User: A tryptophan sits in a loop of this target, a DUF2147 domain-containing protein from Bacteroidota. How does the starting minibinder meet it?

Target: MRNWLVVLSLFAGLQSFAQNEILGTWYNDIKSSKIEIYEEKGLYYGRIIWLEDPANSDGSTPRVDEFNEDPALTKRQLMNLVILKELKWNSSEKEWQEGTIYDPNNGKTYECYCLLQEDGTLYFKGYVLGITWLGRSTVWTRA

Starting binder: DLTPEEERRATAEFERVIKALKRRYMERVEEIRRRGLGERAEREAQAEFIDELLDAAERIGARRYAELFREVRREHREEAARQ

A model of the two together, with the target as the first chain:
């Protein structure tokens, strides 16, 4: 007599971590950076922890937020910059929603949501004007 | 080519213009839904809105917005073709 109940309890345990499955380190879509996604007080954030190219457009280092629209912010380093902010888990839609993502290549902040795809990749939609379809999608891969 | 300062000015001007475009789009969507005209009518309104945003961005010189809306238009057309 084989006991298969142990296998069923292992699957039940995996379901309890759904909202935390995005935690960890991700490559952005073109693999120019790695972003660490973390949780803080029930919300989800992401910070740059690695840059493929360490130099500014003029070749200088360290790499800074040179394209930011606010002149007071153009000298801050990109390393450790929190670019993904305040995503909130929605269990009925199985998405992290109503966050923001900052793109240091153009200095713009977008509203965003994301979801895990069946292949383990992370689909992001960055949108404007509060209109979720009015935006651009990208896919991040686990590092 | 625009200097960084000229590009920032164009972006600010474009943001003022999109407020009016968004208001008209939202009014049109509300009308479509109130009359029950269906998803095809909503998709057509979306396509026209994207074209208006892109035309304004290109005319004003808001290059980063123009790039975004070209990508949005591409994705929107691809989704329509799959239906």
């Amino acid at each position: 007599m084989r006991n298969w109940l142990v296998v069923l309890s292992l699957f039940a345990g995996l379901q309890s971590f759904a909202q935390n499955e995005i935690l960890g380190t991700w490559y952005n879509d073109i693999k120019s950076s790695k972003i660490e996604i973390y949780e803080e007080k029930g919300l989800y954030y992401g910070r740059i922890i690695w840059l493929e190219d360490p130099a500014n457009s003029d070749g200088s280092t360290p790499r800074v937020d040179e394209f930011n629209e606010d002149p007071a912010l153009t000298k801050r380093q990109l390393m450790n910059l929190v670019i993904l902010k305040e995503l909130k888990w929605n269990s009925s839609e199985k998405e992290w929603q109503e966050g923001t993502i900052y793109d240091p290549n153009n200095g713009k902040t977008y509203e965003c949501y994301c979801l895990l795809q069946e292949d383990g990749t992370l689909y992001f939609k960055g949108y404007v004007l509060g209109i979720t379809w009015l935006g651009r999608s990208t896919v991040w891969t686990r590092a | 080519d625009l200097t960084p300062e000229e590009e920032r000015r164009a972006t600010a001007e474009f943001e003022r213009v999109i407020k009016a475009l968004k208001r008209r789009y939202m009014e049109r969507v509300e009308e479509i839904r109130r009359r029950g005209l269906g998803e095809r009518a909503e998709r057509e309104a979306q396509a026209e809105f994207i074209d208006e945003l892109l035309d304004a961005a290109e005319r004003i010189g808001a290059r980063r917005y123009a790039e975004l809306f070209r990508e949005v238009r591409r994705e929107h057309r691809e989704e329509a073709a799959r239906q």

Advisor: The binder's first two helices gather around the target's Trp133 and nearby Leu129, Ile131 and Leu134, while its third reaches Asn106, Val128, Gly135 and Arg136. Every structure and every gain, loss or tie here is computed, not measured.

User: The first round makes the binder replacements p.Leu68Ile and p.Glu75Gln. Which way does binding move?

Advisor: Downward, in the prediction. On helix 3, Ile68 keeps the target's Val128 but trades Gly135 for Tyr110. Gln75 meets the target's Arg136 and hydrogen-bonds to its Ser137 backbone, where glutamate only grazed the surface. The binder's Tyr25 loses target Ile131. Isoleucine's earlier branching may fit less well, but neither replacement is tested alone.

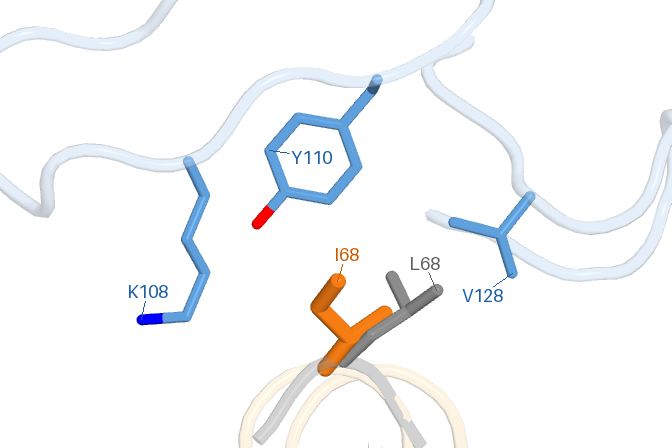
p.Leu68Ile near target Lys108, Tyr110 and Val128, with the old binder laid onto the new pose, the old side chain gray, the new orange and target residues blue. Throughout, dashed lines are the polar contacts of just the one model drawn; the text goes by what most predictions agree on, which may be fewer bonds.

User: Does p.Arg74Glu strengthen or weaken the complex?

Advisor: It is predicted to do neither. This helix 3 position has no lasting target contact with either charge, which probably explains the tolerance. Some neighboring contacts rearrange, and the starting design stays.

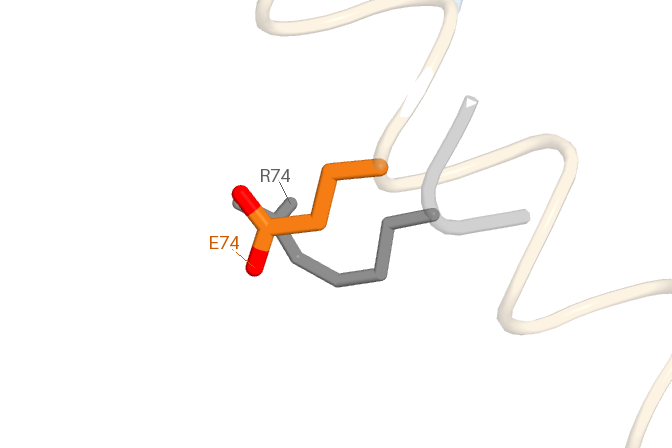
p.Arg74Glu, with no target residue close enough to draw.

User: How does p.Lys22Met rank against the best design so far?

Advisor: Below it in predicted binding. On helix 1, Lys22 lies against the target's Leu129 and hydrogen-bonds to its backbone. Methionine touches Leu129 and Ile131 but cannot donate that bond, and the binder's Tyr25 loses its Ile131 contact and its bond to Trp133. Lysine's polar tip seems worth more than added hydrophobic contact.

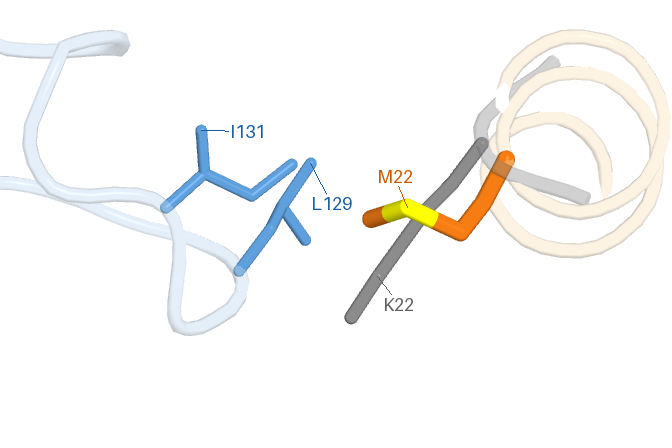
p.Lys22Met beside target Leu129 and Ile131.

User: Where do p.Gln46Tyr and p.Glu71Trp take binding?

Advisor: Steeply downward in the prediction, though the variant's placement is too uncertain to read contacts from. Previously, Gln46 on helix 2 touched the target's Trp133, and Glu71 on helix 3 formed a salt bridge with its Arg136. Tryptophan cannot supply that charge, and either ring might crowd the interface.

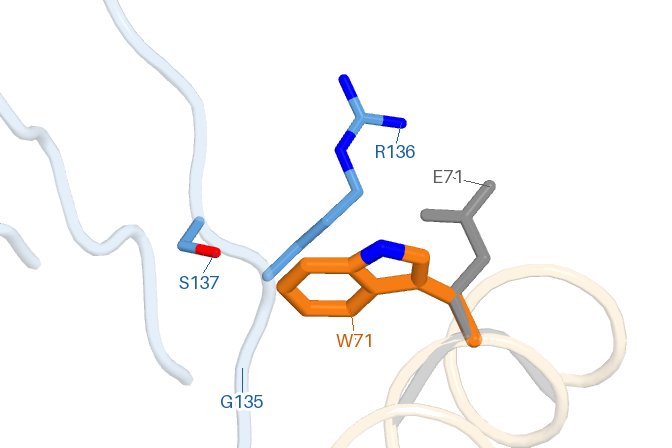
p.Glu71Trp near target Gly135, Arg136 and Ser137, with the variant laid onto the earlier pose.

User: Is the complex stronger or weaker with p.Gln46Arg?

Advisor: Stronger, as modelled, and this becomes the best design so far. Arginine rests against the target's Trp133 as glutamine did. Its long, flat-ended, positive side chain may suit the electron-rich ring, although the unchanged contacts do not establish that.

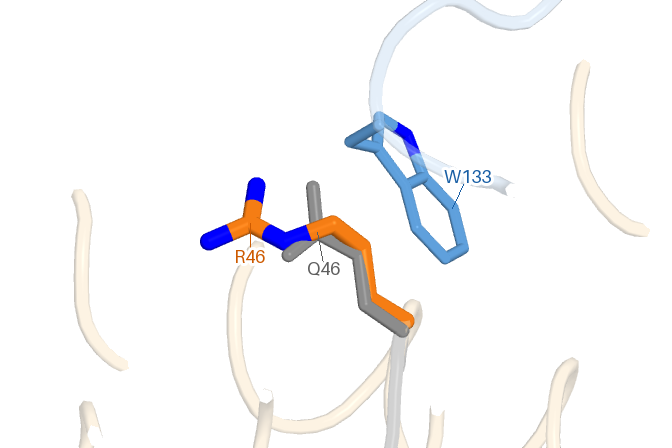
p.Gln46Arg beside target Trp133.

User: Where does a variant with p.Glu7Arg and p.Arg64Thr rank?

Advisor: Above the best design so far in predicted binding, so both carry forward. Position 7, on helix 1, makes no stable contact before or after. On helix 3, Thr64 keeps the target's Asn106 and adds Lys108, while the binder's Tyr25 loses its hydrogen bond to Trp133. Removing a positive charge near that lysine could help, but the credit cannot be divided.

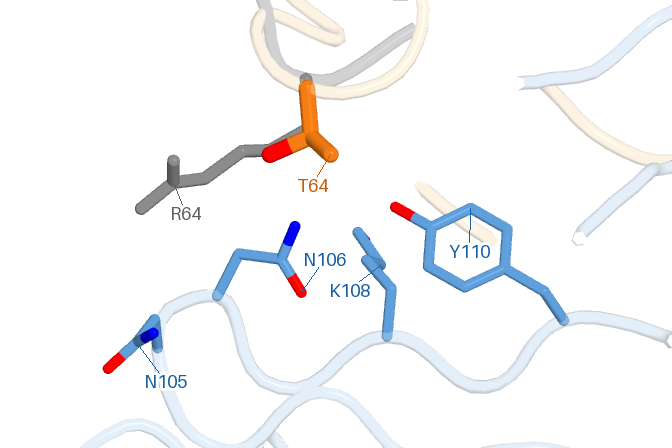
p.Arg64Thr among target Asn105, Asn106, Lys108 and Tyr110.

User: Do p.Arg8Gly, p.Tyr25Phe and p.Arg43Tyr move binding either way?

Advisor: Predicted binding stays put, and they are not kept. Positions 8 and 43, on helices 1 and 2, remain clear of the target. Phe25, on helix 1, gives up the target's Ile131 but keeps Trp133, suggesting that the ring matters more than tyrosine's hydroxyl.

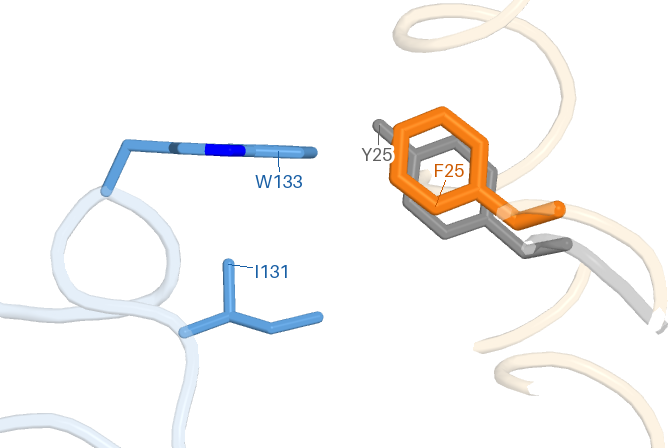
p.Tyr25Phe near target Ile131 and Trp133.

User: Do p.Ile50Val and p.Asp51Glu on helix 2 strengthen or weaken the complex?

Advisor: Neither, by prediction, so the design is unchanged. The shorter Val50 still reaches the target's Trp133, which the binder's His76 now touches too. Position 51 stays out of contact. Both changes are conservative, and little seems disturbed.

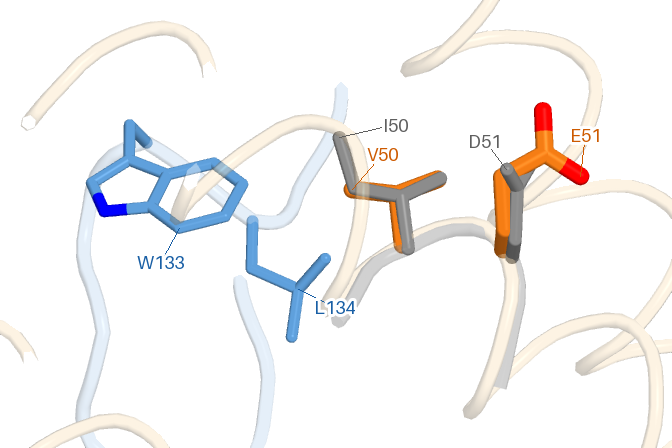
p.Ile50Val and p.Asp51Glu, shown with target Trp133 and Leu134.

User: How do p.Tyr25Gln, p.Val72Ile and p.Glu75Tyr rank together?

Advisor: Below the best design so far, as computed. Gln25 loses the target's Ile131 and only brushes Trp133. On helix 3, Ile72 trades Trp133 for Val128, while Tyr75 meets Gly135 and Arg136 and hydrogen-bonds to Ser137. The binder shifts, bringing its Glu67 near the target's like-charged Glu69. The new bonds may not repay the reduced cover on Trp133.

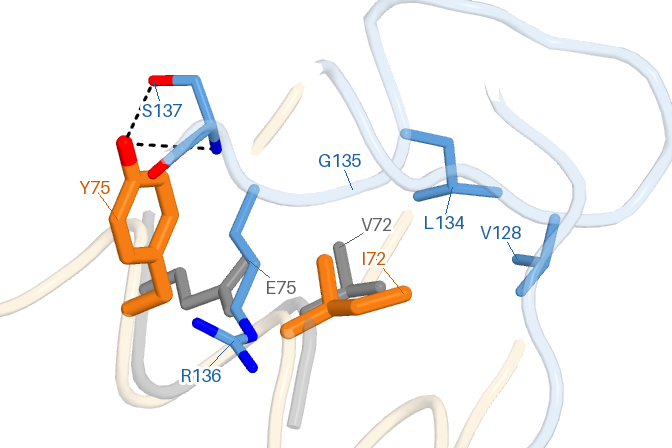
p.Val72Ile and p.Glu75Tyr near target Val128 and Leu134 through Ser137, with the old binder laid onto the new pose.

User: Which direction does binding take with p.Thr11Ser and p.Tyr25Phe?

Advisor: No direction is predicted, and neither is kept. Ser11, on helix 1, skims the target's Glu69, where threonine had no regular contact. Phe25 again holds Trp133 without Ile131, supporting phenylalanine as a workable substitute.

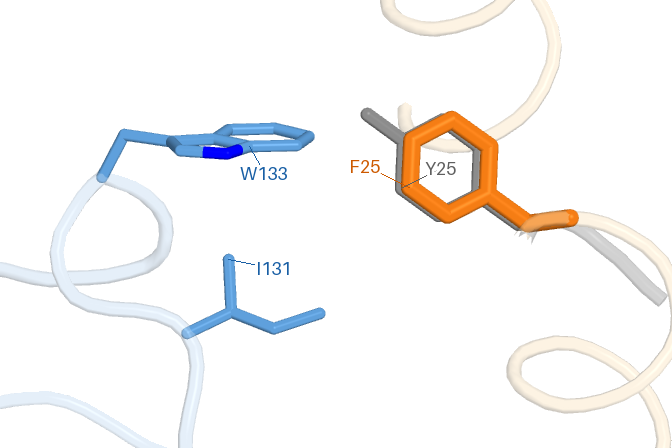
p.Tyr25Phe with target Ile131 and Trp133.

User: Do p.Arg8Tyr, p.Phe49Tyr and p.Thr64Ser make the complex stronger or weaker?

Advisor: Weaker, in the prediction. Tyr8 gains the target's Asp70, and Tyr49 on helix 2 retains Ile131 and Trp133. Ser64 keeps Lys108 but loses Asn106, and the binder's Glu71 no longer nestles against Arg136. A hydroxyl in hydrophobic surroundings at 49, or the missing methyl at 64, could be responsible.

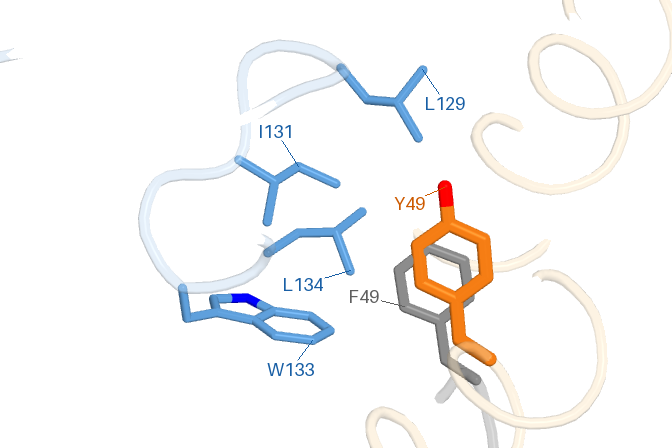
p.Phe49Tyr among target Leu129, Ile131, Trp133 and Leu134.

User: Where do p.Tyr25Val and p.Ile50Leu rank?

Advisor: Far below the best design so far in predicted binding. Val25 reaches neither of tyrosine's target partners, Ile131 and Trp133. Leu50 keeps Trp133, but the binder's Val72 loses it. The missing ring is the likelier cause, though leucine may contribute.

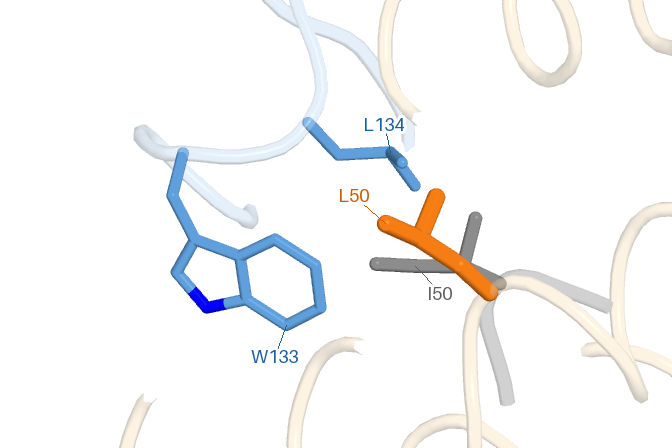
p.Ile50Leu beside target Trp133 and Leu134.

User: Which way does binding go with p.Thr11Asn and p.Ile18Val?

Advisor: It holds steady in the prediction, so neither is adopted. Asn11 adds a hydrogen bond to the target's Glu69, and Val18, also on helix 1, retains Leu129. The binder's Arg7, Glu15 and Tyr65 gain polar contacts too, so the contacts leave the tie unexplained.

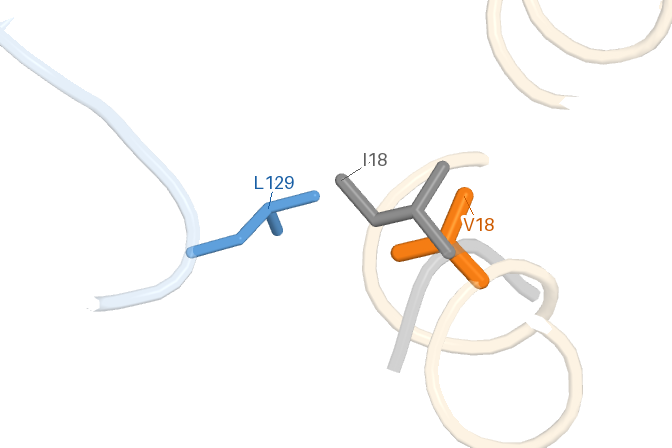
p.Ile18Val beside target Leu129.

User: Do p.Tyr25Trp and p.Val72Pro strengthen or weaken the complex?

Advisor: They are predicted to weaken it greatly. Trp25 preserves the target contacts with Ile131 and Trp133, but Pro72 keeps only Leu134, losing Trp133 and Gly135. The binder's Glu71 moves its salt bridge from Arg136 to Lys125, and its Lys22 and Phe49 lose Ile131. Proline lacks the backbone hydrogen a helix needs and may distort helix 3, though the larger ring could also disturb its neighbors.

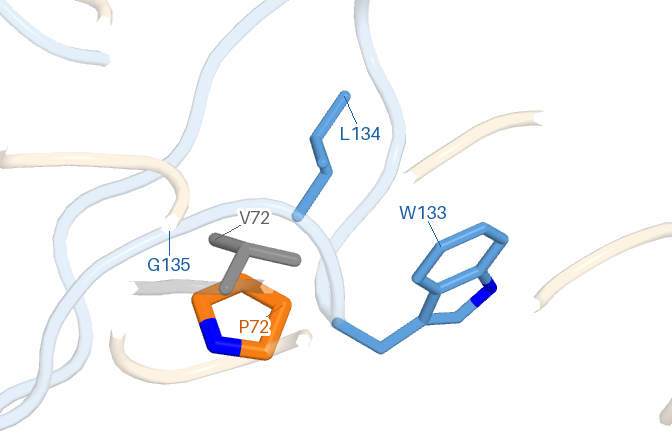
p.Val72Pro near target Trp133, Leu134 and Gly135.

User: How does the pair p.Thr64Arg and p.Leu68His rank?

Advisor: Far below the best design so far, as modelled. Arg64 loses the target's Lys108 but forms a salt bridge with Glu69 and bonds to the Asn106 backbone. His68 keeps leucine's partners, adding Tyr110 and a bond to the Leu134 backbone. Meanwhile, the binder's Glu71 loses its Arg136 salt bridge, Lys22 loses side-chain contact with Leu129, and Phe49 loses Ile131. A polar ring may sit poorly beside the target's Val128, but the returning arginine could share responsibility.

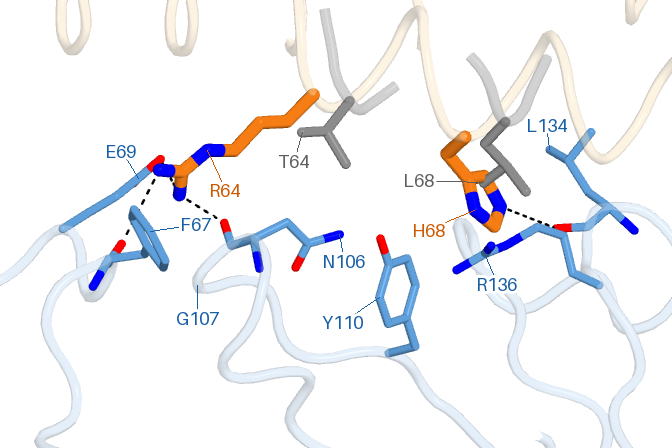
p.Leu68His and p.Thr64Arg near target Phe67, Glu69, Asn106, Tyr110, Leu134 and Arg136.

User: In what direction, if any, do p.Arg8Gly, p.Ile18Val and p.Leu21Ile move binding?

Advisor: Upward, by prediction, and all are kept. Gly8 lightly touches the target's Glu69, Val18 retains Leu129, and position 21 stays out of contact. The binder's Pro4 now meets the target's Glu69 and Thr74, and its Arg7 bonds to the Phe67 backbone. Helix 1 may settle closer, but no single replacement earns the credit: Gly8 and Val18 each appear in earlier ties, and Ile21 is never tested alone.

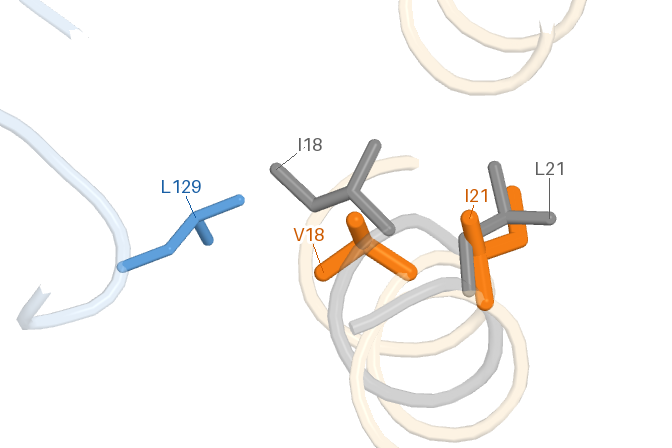
p.Ile18Val and p.Leu21Ile, shown with target Leu129.

User: Which design is best overall?

Advisor: That one, carrying p.Glu7Arg, p.Arg8Gly, p.Ile18Val, p.Leu21Ile, p.Gln46Arg and p.Arg64Thr. Its predicted binding is far better than the starting design's, and its interface is modelled with confidence.

Final binder: DLTPEERGRATAEFERVVKAIKRRYMERVEEIRRRGLGERAEREARAEFIDELLDAAERIGARTYAELFREVRREHREEAARQ

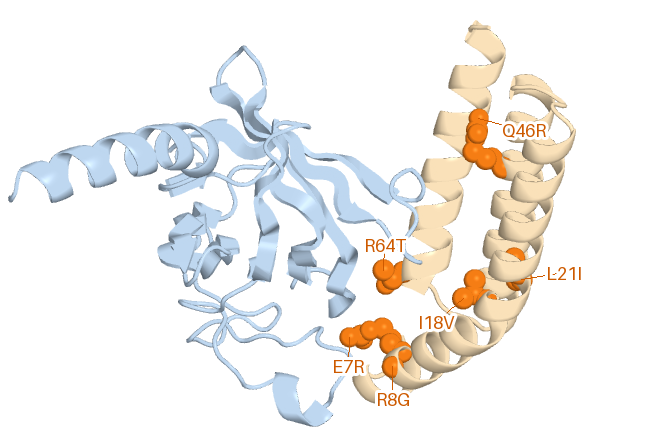
The final complex, with the target pale blue, the binder pale orange and side chains that differ from the start as orange spheres.

User: What does this target want from a binder?

Advisor: The predictions favor a close, largely hydrophobic enclosure for the target's Trp133 and its neighbors. On the binder, that means tyrosine or phenylalanine at 25, phenylalanine at 49, isoleucine or valine at 50, valine at 72, and arginine at 46, the one improvement traced to a single replacement. The target's Leu129 is served by isoleucine or valine at 18 and by lysine at 22, which can bond to its backbone.

Along helix 3, the favored design has Thr64 by the target's Asn106 and Lys108, Leu68 by Val128, and Glu71 paired with Arg136. The binder's Leu53 and Phe69 also meet target Leu134, though they are never varied. The start of helix 1 adds contacts around the target's Phe67, Glu69 and Thr74.

The predictions argue against methionine at binder position 22. Less certainly, since these come in combinations, they discourage losing the ring at 25, proline at 72, isoleucine or histidine at 68, and bulky aromatics at 46 and 71 together. Extra hydrogen bonds bring no predicted gain here when the contacts around the target's hydrophobic loop slip.